Antibody replacements against a DUF4325 domain

A tyrosine on one of the target's helices marks this site, with a methionine and a second tyrosine nearby and a stretch of largely hydrophobic loops beyond. The target is a DUF4325 domain-containing protein from Capnocytophaga, possibly just one domain of it, and the binder is an antibody Fv. All structures and outcomes here are predictions that no experiment has checked.

Target sequence: METKKQHLIVKNIIDSDLAVSSDDGKKVYQAIVEALRRENIVELDFQGITIVITAFLNMAIGKLYQDFKGDFLNLHLKLVNVDDKDKALFKMVATYAKEYFANQEAFEQAVEEIL

Starting binder: VH: EVQLQQSGPELVKPGASVKMSCKASGYIFPLYYMHWVKQKPGQGLEWIGYIIPFGGDTKYNEKFKGKATLTSDKSSSTAYMELSSLTSEDSAVYYCARGEVFDYWGQGTLVTVSA VL: DIVMTQSPATLSVTPGDRVSLSCRASQSISKYLHWYRQKSHESPRLLIKYAYLRDSGIPSRFSGSGSGSDFTLSINSVEPEDVGVYYCQNFIDYTVTFGSGTKLEIK

Predicted complex (target, then binder):
């Protein structure tokens, strides 16, 4: 059985070309989570987005590392049409979020073993 | 609800150092810029610098290099600024503010440098 | 270095007046221009981001315009609570610059 791709266009989800708010980031996050829980491959498309900042990306992308393992996201989440000027920011957010939630998960597991 | 709670007022002598705090709540503290801003009485806003708490990356306004040191503690969601070699010119209110667009500000910490 | 020039320095108005505040950057900053209002004895508050987007909870009487190097904040009917100092600001290339401010006061 072939895994389905689901194409999510950020501009359409947030109804704006400016990806600059945490609230809009949450809308994108929720759309991604819904698709990933169906085990679809998500193609997240930044076509038409002219400005993107950390507040949006931390909520839309960064928060995903709280709910999903990095290996799962590497296989199931594809970012397309990211402007070259923004690629470093995307990498920074994903790297920090992955490391942050991995460390938090290890702490939570240690506490559970004691209790 | 996002909140930035700053430490209380400081009365210090010339030549001393002071370290103030900005405690964040309601968001993923390490993944957002934290900025510091100086305002002398009756004057405008002057940017000091930022820290990104997760990696500890800092950037300073050249005017404040050697004067201000920015640090953070991820486990307590607290950012710190230390001012060294205080003079009367350092008497001001100091604000912390989060993000690329400073969507949340602390209430300010008054520093008074007096013999 | 980018210099942000605000004019006028002080603006005295009557409630209900339509006012415009100017901010000019010494070089193009595209739409990376934000507006804050600081009331007496309070922290600044974000009003407009990216030249024209109102922040959450900001009344519709506030609007922003401009691109490149010339920007305007408009208040279409000033209210007494709008008294304060208005700052423009950019955050580009990992550095932040504030304008010198425009003081808005009621006659």
């Amino acid at each position: 059985m072939e895994t389905k791709k689901q194409h999510l266009i950020v501009k359409n989800i947030i109804d704006s070309d400016l990806a600059v708010s945490s609230d809009d980031g949450k809308k994108v996050y929720q759309a991604i989570v819904e698709a990933l829980r169906r085990e679809n491959i998500v193609e997240l498309d930044f076509q038409g987005i002219t400005i993107v900042i950390t507040a949006f990306l931390n909520m839309a992308i960064g928060k995903l590392y709280q709910d999903f393992k990095g290996d799962f996201l590497n296989l199931h989440l594809k970012l397309v049409n990211v402007d070259d000027k923004d690629k470093a920011l995307f990498k920074m957010v994903a790297t920090y979020a992955k490391e942050y939630f991995a460390n938090q998960e290890a702490f939570e597991q240690a506490v559970e073993e004691i209790l | 609800e996002v909140q930035l709670q700053q430490s209380g007022p400081e009365l210090v002598k010339p030549g001393a150092s002071v370290k103030m705090s900005c405690k964040a709540s309601g968001y993923i503290f390490p993944l957002y810029y934290m900025h510091w801003v100086k305002q002398k009485p009756g004057q405008g806003l002057e940017w000091i610098g930022y820290i990104i708490p997760f990696g500890g990356d800092t950037k300073y306004n050249e005017k404040f290099k050697g004067k201000a040191t920015l640090t953070s503690d991820k486990s307590s969601s607290t950012a710190y600024m230390e001012l060294s070699s205080l003079t009367s010119e350092d008497s001001a209110v100091y604000y912390c503010a989060r993000g690329e667009v400073f969507d949340y500000w602390g209430q300010g910490t008054l520093v008074t440098v007096s013999a | 270095d980018i210099v942000m020039t605000q004019s006028p320095a002080t603006l005295s108005v009557t409630p209900g007046d339509r006012v415009s505040l100017s901010c000019r950057a010494s070089q193009s900053i595209s739409k990376y221009l934000h507006w804050y209002r600081q009331k007496s004895h309070e922290s600044p508050r974000l009003l407009i981001k990216y030249a024209y987007l109102r922040d959450s909870g900001i009344p519709s009487r506030f609007s922003g315009s401009g691109s490149g190097s010339d920007f305007t904040l408009s208040i279409n009917s000033v209210e007494p609570e709008d008294v304060g100092v208005y700052y423009c600001q950019n955050f580009i290339d990992y550095t932040v610059t504030f304008g010198s401010g425009t003081k808005l006061e009621i006659k």

Numbering runs sequentially along each chain. Binder residues are marked VH or VL, and the rest belong to the target. Each design is compared with the working design, the best so far.

1. Problem: What follows from VH p.Leu31Glu in CDR-H1 with VH p.Phe54Leu in CDR-H2? Solution: Predicted affinity holds level, and neither replacement is kept. VH Leu31 touches Asn58, Tyr96 and Ala97, its backbone hydrogen-bonding to Asn58. The glutamate also bonds to Asn58 and lies against Met92, Val93 and Tyr96. Leucine at VH 54 keeps Tyr96 but trades Glu99 and Tyr100 for Met92, while VH Tyr32 gains Thr54 and a bond to Asn58. Gains and losses may cancel.

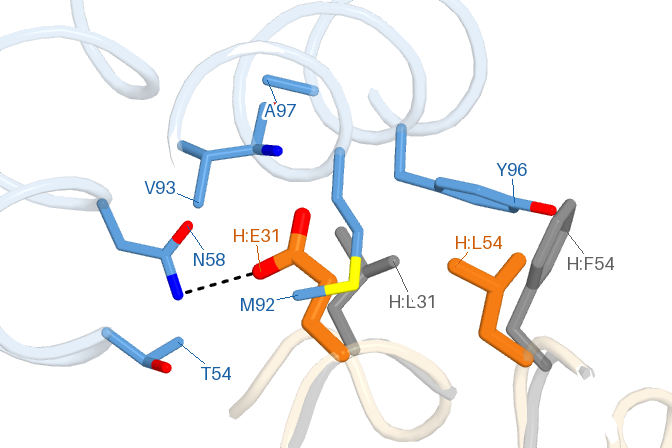
VH p.Leu31Glu and p.Phe54Leu near Asn58, Met92 and Tyr96, with old side chains gray, new ones orange and target residues blue. Only one of the repeated predictions is pictured each time, with dashes for its possible hydrogen bonds; the discussion ignores those that don't recur across predictions.

2. Problem: How does VH p.Leu31Arg fare alongside VH p.Gly55Lys in CDR-H2? Solution: The calculation strongly disfavors the pair, which is dropped. No reliable binding arrangement emerges. Long, positive side chains may fit poorly where leucine meets Asn58 and Tyr96 and glycine only grazes Tyr96, but either replacement could be responsible.

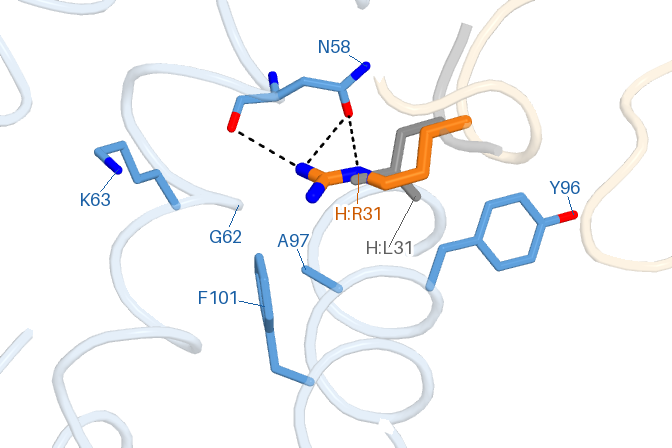
VH p.Leu31Arg with Asn58, Tyr96 and Ala97.

3. Problem: What happens with VH p.Ile28Leu in CDR-H1 and VH p.Ile52Leu in CDR-H2? Solution: Predicted affinity rises, and both enter the working design. VH Leu28 retains the contact with Tyr100 and adds Phe101. VH Leu52 rests against Met92 and Tyr96, which isoleucine scarcely reaches. Moving the branch point outward plausibly fits these hydrophobic helix residues better, though the two effects cannot be separated.

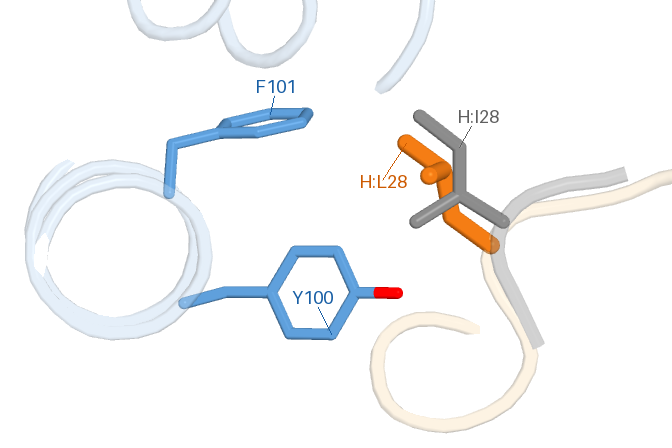
VH p.Ile28Leu beside Tyr100 and Phe101.

4. Problem: What does an added hydroxyl, VH p.Phe54Tyr, do? Solution: This design is superior by the score and is carried forward. The ring moves from Tyr96, Glu99 and Tyr100 to Met92 and Tyr96. Elsewhere VH Tyr32 gains Thr54, and framework residue VL Lys49 hydrogen-bonds to the Val20 backbone. No bond from the new hydroxyl to the target appears, so the benefit may lie in how the whole Fv settles.

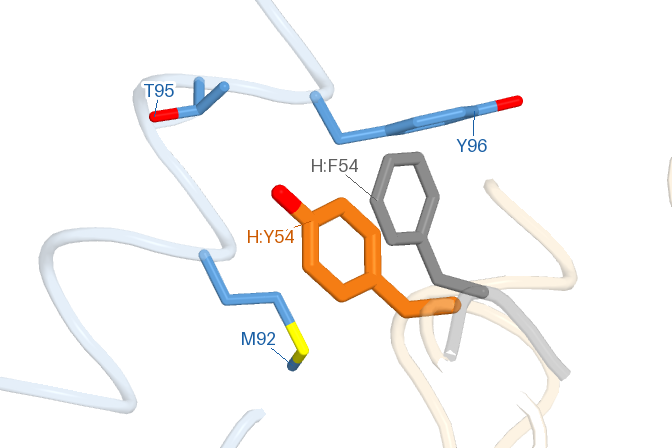
VH p.Phe54Tyr with Met92, Thr95 and Tyr96.

5. Problem: What comes of combining VH p.Tyr32Arg in CDR-H1 with VH p.Tyr54Pro? Solution: Predicted affinity falls steeply, so both tyrosines stay. Arginine keeps Ala55 but loses Thr54, and proline keeps Tyr96 but loses Met92. VH Leu28, which touches Tyr96 and Tyr100 in the working design, leaves Tyr96, and the VL Lys49 bond disappears. A new backbone bond from VH Leu28 to Tyr100 and contacts from VH Phe29 to Asn58 and Tyr96 apparently cannot make up for two lost rings.

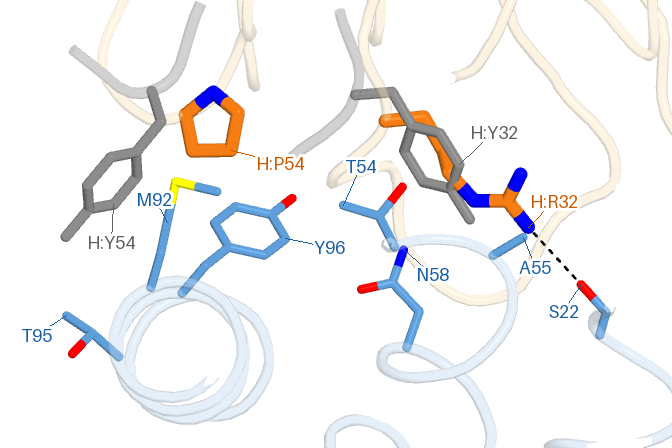
VH p.Tyr32Arg and p.Tyr54Pro near Thr54, Ala55, Met92 and Tyr96.

6. Problem: How does a larger ring, VH p.Tyr32Trp, compare? Solution: It is disfavored by the calculation and set aside. Tryptophan still meets Ala55 but exchanges Thr54 for Asn58, and VL Lys49 loses its bond to Val20. The indole may suit this small, partly polar patch less well than tyrosine does.

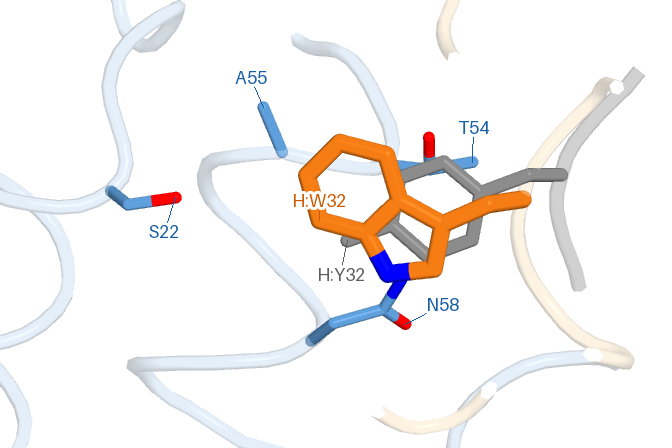
VH p.Tyr32Trp beside Thr54, Ala55 and Asn58.

7. Problem: What about two phenylalanines, VH p.Leu28Phe and VH p.Tyr32Phe? Solution: The result is inferior by the score and is not retained. VH Phe28 touches Phe101 in place of Tyr96 and Tyr100. VH Phe32 lies on Ala55 and Asn58 instead of Thr54 and Ala55, and the VL Lys49 bond is lost. Extra bulk at the first position or the missing hydroxyl at the second could account for the decline.

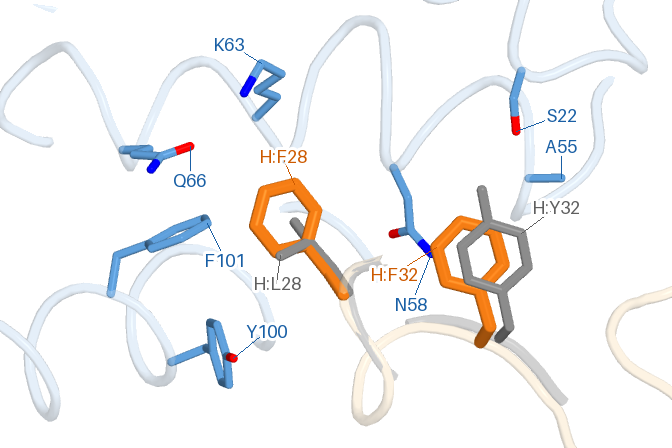
VH p.Leu28Phe and p.Tyr32Phe near Ala55, Asn58, Tyr100 and Phe101.

8. Problem: What is the effect of VH p.Tyr54Arg on its own? Solution: Predicted affinity drops sharply, and tyrosine remains. Arginine touches the same Met92 and Tyr96, but VH Leu31 loses a contact it has acquired with Val93, and VL Lys49 releases Val20. A flexible, charged chain is probably a poor substitute for a ring on this hydrophobic surface.

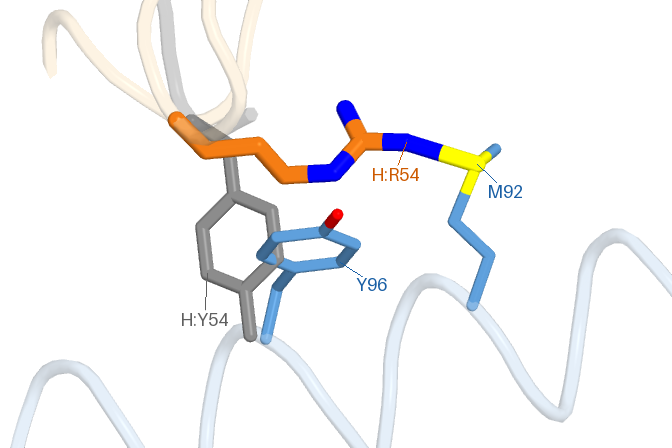
VH p.Tyr54Arg against Met92 and Tyr96.

9. Problem: Where does VH p.Leu28Tyr lead when joined by VL p.Leu53Pro in CDR-L2? Solution: The pair is far inferior by the score and is discarded. VH Tyr28 keeps Tyr100 but trades Tyr96 for Phe101, and VH Tyr32 slips off Thr54. VL Pro53 touches Leu18, as leucine does. These modest shifts do not explain so large a fall, although proline could strain its loop.

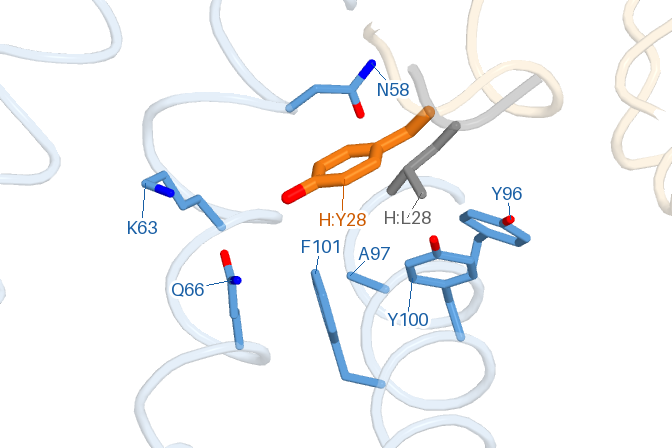
VH p.Leu28Tyr near Tyr96, Tyr100 and Phe101.

10. Problem: What does VH p.Asp103Val do in CDR-H3? Solution: The calculation disfavors it, so aspartate stays. Aspartate only brushes Ala55, and valine makes no lasting contact. VH Leu31 gains a backbone bond to Asn58, but VH Leu28 loses Tyr96, VH Tyr32 loses Thr54 and VL Lys49 loses its bond. Such scattered effects suggest that the aspartate helps position the binder's loops.

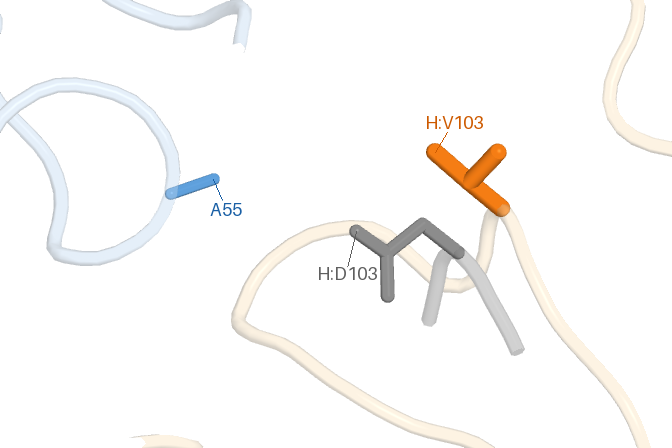
VH p.Asp103Val near Ala55.

11. Problem: How do VL p.Leu53Ile and, in CDR-L3, VL p.Phe91Thr perform together? Solution: They are favored by the calculation and join the working design. Isoleucine preserves the hydrophobic contact with Leu18, neither residue at VL 91 steadily touches the target, and VH Tyr32 loses Thr54. The contacts do not account for the gain, and neither replacement can take sole credit.

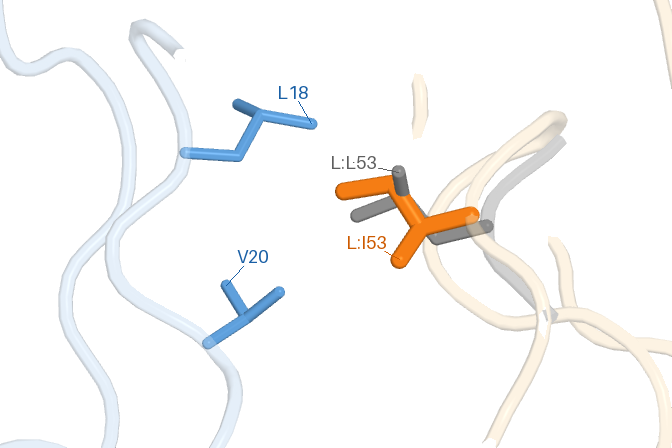
VL p.Leu53Ile beside Leu18 and Val20.

12. Problem: What results from VL p.Tyr50Arg in CDR-L2? Solution: Predicted affinity falls a long way, and the replacement is rejected. Tyrosine spans Val20, Ile51 and Ile53 in the target's loops, whereas arginine leaves the complex without a dependable model. This aliphatic cluster probably needs a broad ring and offers little to a charge.

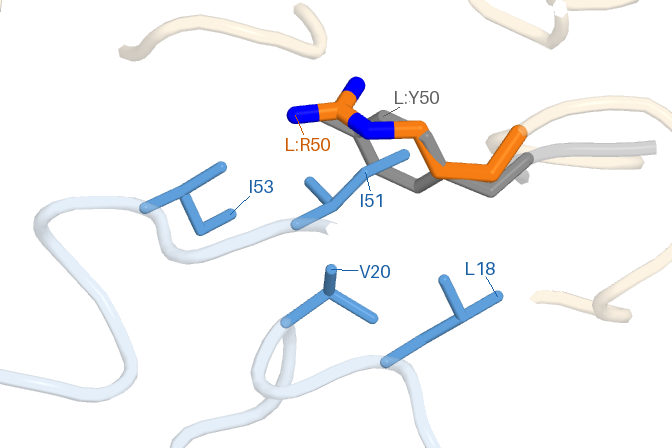
VL p.Tyr50Arg with Leu18, Val20, Ile51 and Ile53.

13. Problem: How is the design affected by VH p.Leu31Phe plus VL p.Tyr32Phe in CDR-L1? Solution: It is heavily disfavored by the calculation, and neither is adopted. VH Leu31 sits among Asn58, Met92, Val93 and Tyr96, while phenylalanine touches Tyr96 and Tyr100 and bonds to Asn58 through its backbone. VL Phe32 keeps Ile51. The binder shifts: VH Pro30 leaves Tyr96, and VH Tyr54 leaves Met92 and hydrogen-bonds to Glu99. The ring at VH 31 may be too bulky, though it is not tested alone.

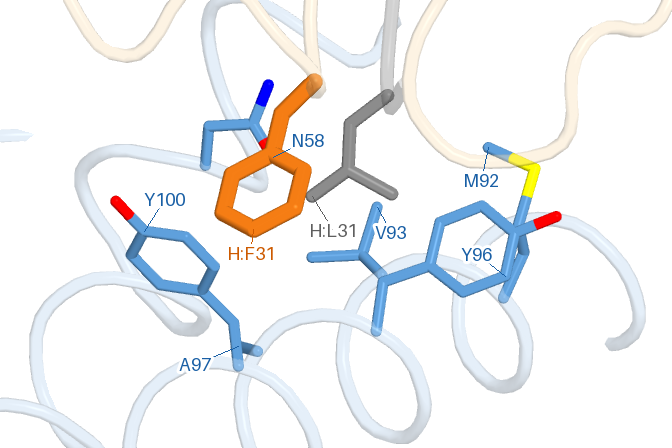
VH p.Leu31Phe among Asn58, Met92, Val93, Tyr96 and Tyr100.

14. Problem: What do VH p.Pro30Lys in CDR-H1 and VH p.Tyr54Met bring? Solution: The score places them far below the working design, which stands. Lysine still touches Tyr96, and methionine still touches Met92 and Tyr96. However, VH Leu31 loses Val93, and VH Tyr32 loses its contact with Asn58. Exchanging rigid residues for flexible ones may loosen the fit along the helix.

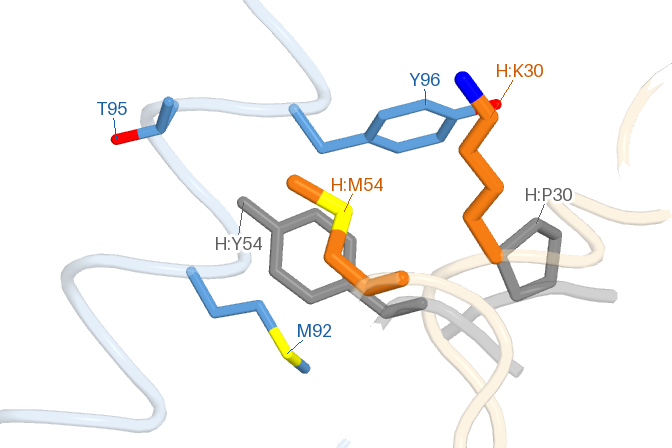
VH p.Pro30Lys and p.Tyr54Met near Met92, Thr95 and Tyr96.

15. Problem: What changes with VL p.Ser56Gly in CDR-L2? Solution: Predicted affinity is essentially unchanged, and serine stays. It only skims Asp23, and glycine has no steady partner, so this edge position seems to contribute little.

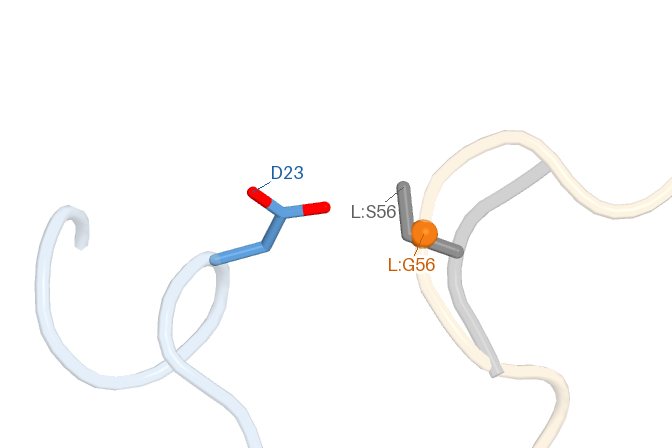
VL p.Ser56Gly near Asp23.

16. Problem: What is the outcome of VL p.Tyr32Arg with VL p.Tyr52Leu in CDR-L2? Solution: The calculation has no real preference, and the pair is not taken up. Arginine keeps the contact with Ile51, perhaps through its hydrocarbon stem, while leucine loses the tyrosine's contact with Leu18. Neither ring appears essential.

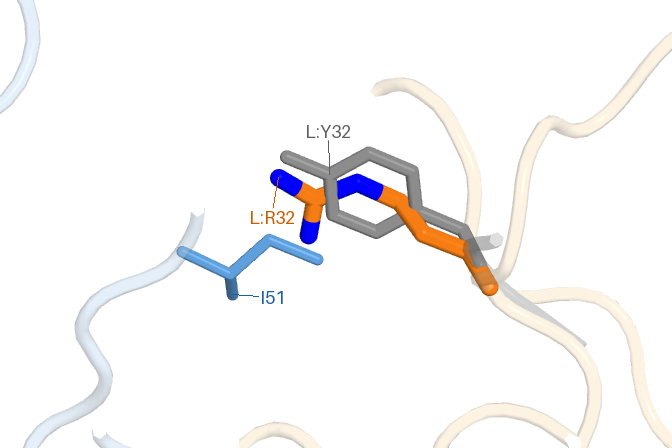
VL p.Tyr32Arg beside Ile51.

17. Problem: How do VL p.Tyr52Trp and VL p.Ile53Phe compare? Solution: They roughly tie by the score, leaving the working design as it is. Both still touch Leu18, the phenylalanine adds Val20 and Ser21, and VH Tyr32 regains Thr54. This loop seems to have room for larger rings without rewarding them.

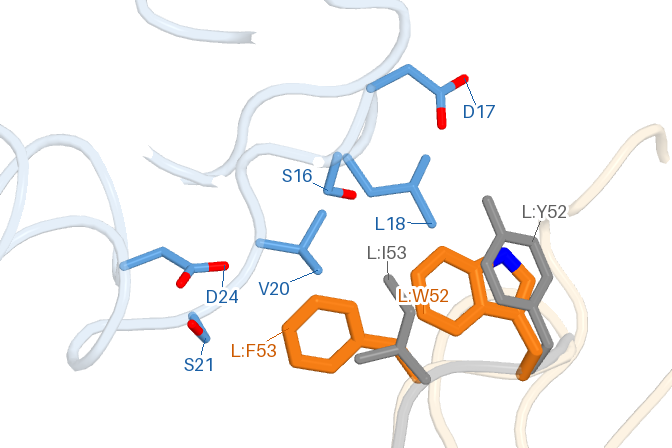
VL p.Tyr52Trp and p.Ile53Phe near Leu18, Val20 and Ser21.

The best overall is design 11, which carries VH p.Ile28Leu, p.Ile52Leu and p.Phe54Tyr with VL p.Leu53Ile and p.Phe91Thr. The calculation favors it over the start by a wide margin and models its interface with confidence.

Final binder: VH: EVQLQQSGPELVKPGASVKMSCKASGYLFPLYYMHWVKQKPGQGLEWIGYILPYGGDTKYNEKFKGKATLTSDKSSSTAYMELSSLTSEDSAVYYCARGEVFDYWGQGTLVTVSA VL: DIVMTQSPATLSVTPGDRVSLSCRASQSISKYLHWYRQKSHESPRLLIKYAYIRDSGIPSRFSGSGSGSDFTLSINSVEPEDVGVYYCQNTIDYTVTFGSGTKLEIK

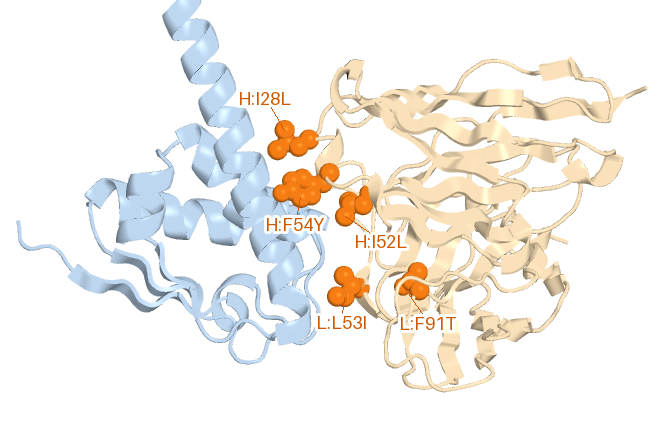
The whole final complex, with the target pale blue, the binder pale orange and side chains that differ from the start as orange spheres.

What does this target want from a binder? On the helix bearing Met92, Val93, Tyr96 and Tyr100, the predictions favor compact hydrophobic residues, namely leucines at VH 28, 31 and 52 and proline at VH 30, together with tyrosine at VH 54. Tyrosine is also preferred at VH 32, against Ala55 and Asn58. VH Glu100 touches Ile53 and hydrogen-bonds to Thr54 in both the first and final models, although it is never varied.

On the loops, the predictions favor VL Tyr50 over Val20, Ile51 and Ile53, with VL Lys49 bonding to the Val20 backbone and a hydrophobic residue at VL 53 beside Leu18. VL 32, 52 and 56 appear more tolerant.

The clearest things to avoid, each computed singly, are arginine at VH 54 or VL 50, tryptophan at VH 32 and valine in place of VH Asp103. Rings at VH 28 or 31, positive charges in CDR-H1 and new prolines are also suspect, but that evidence comes only from paired replacements.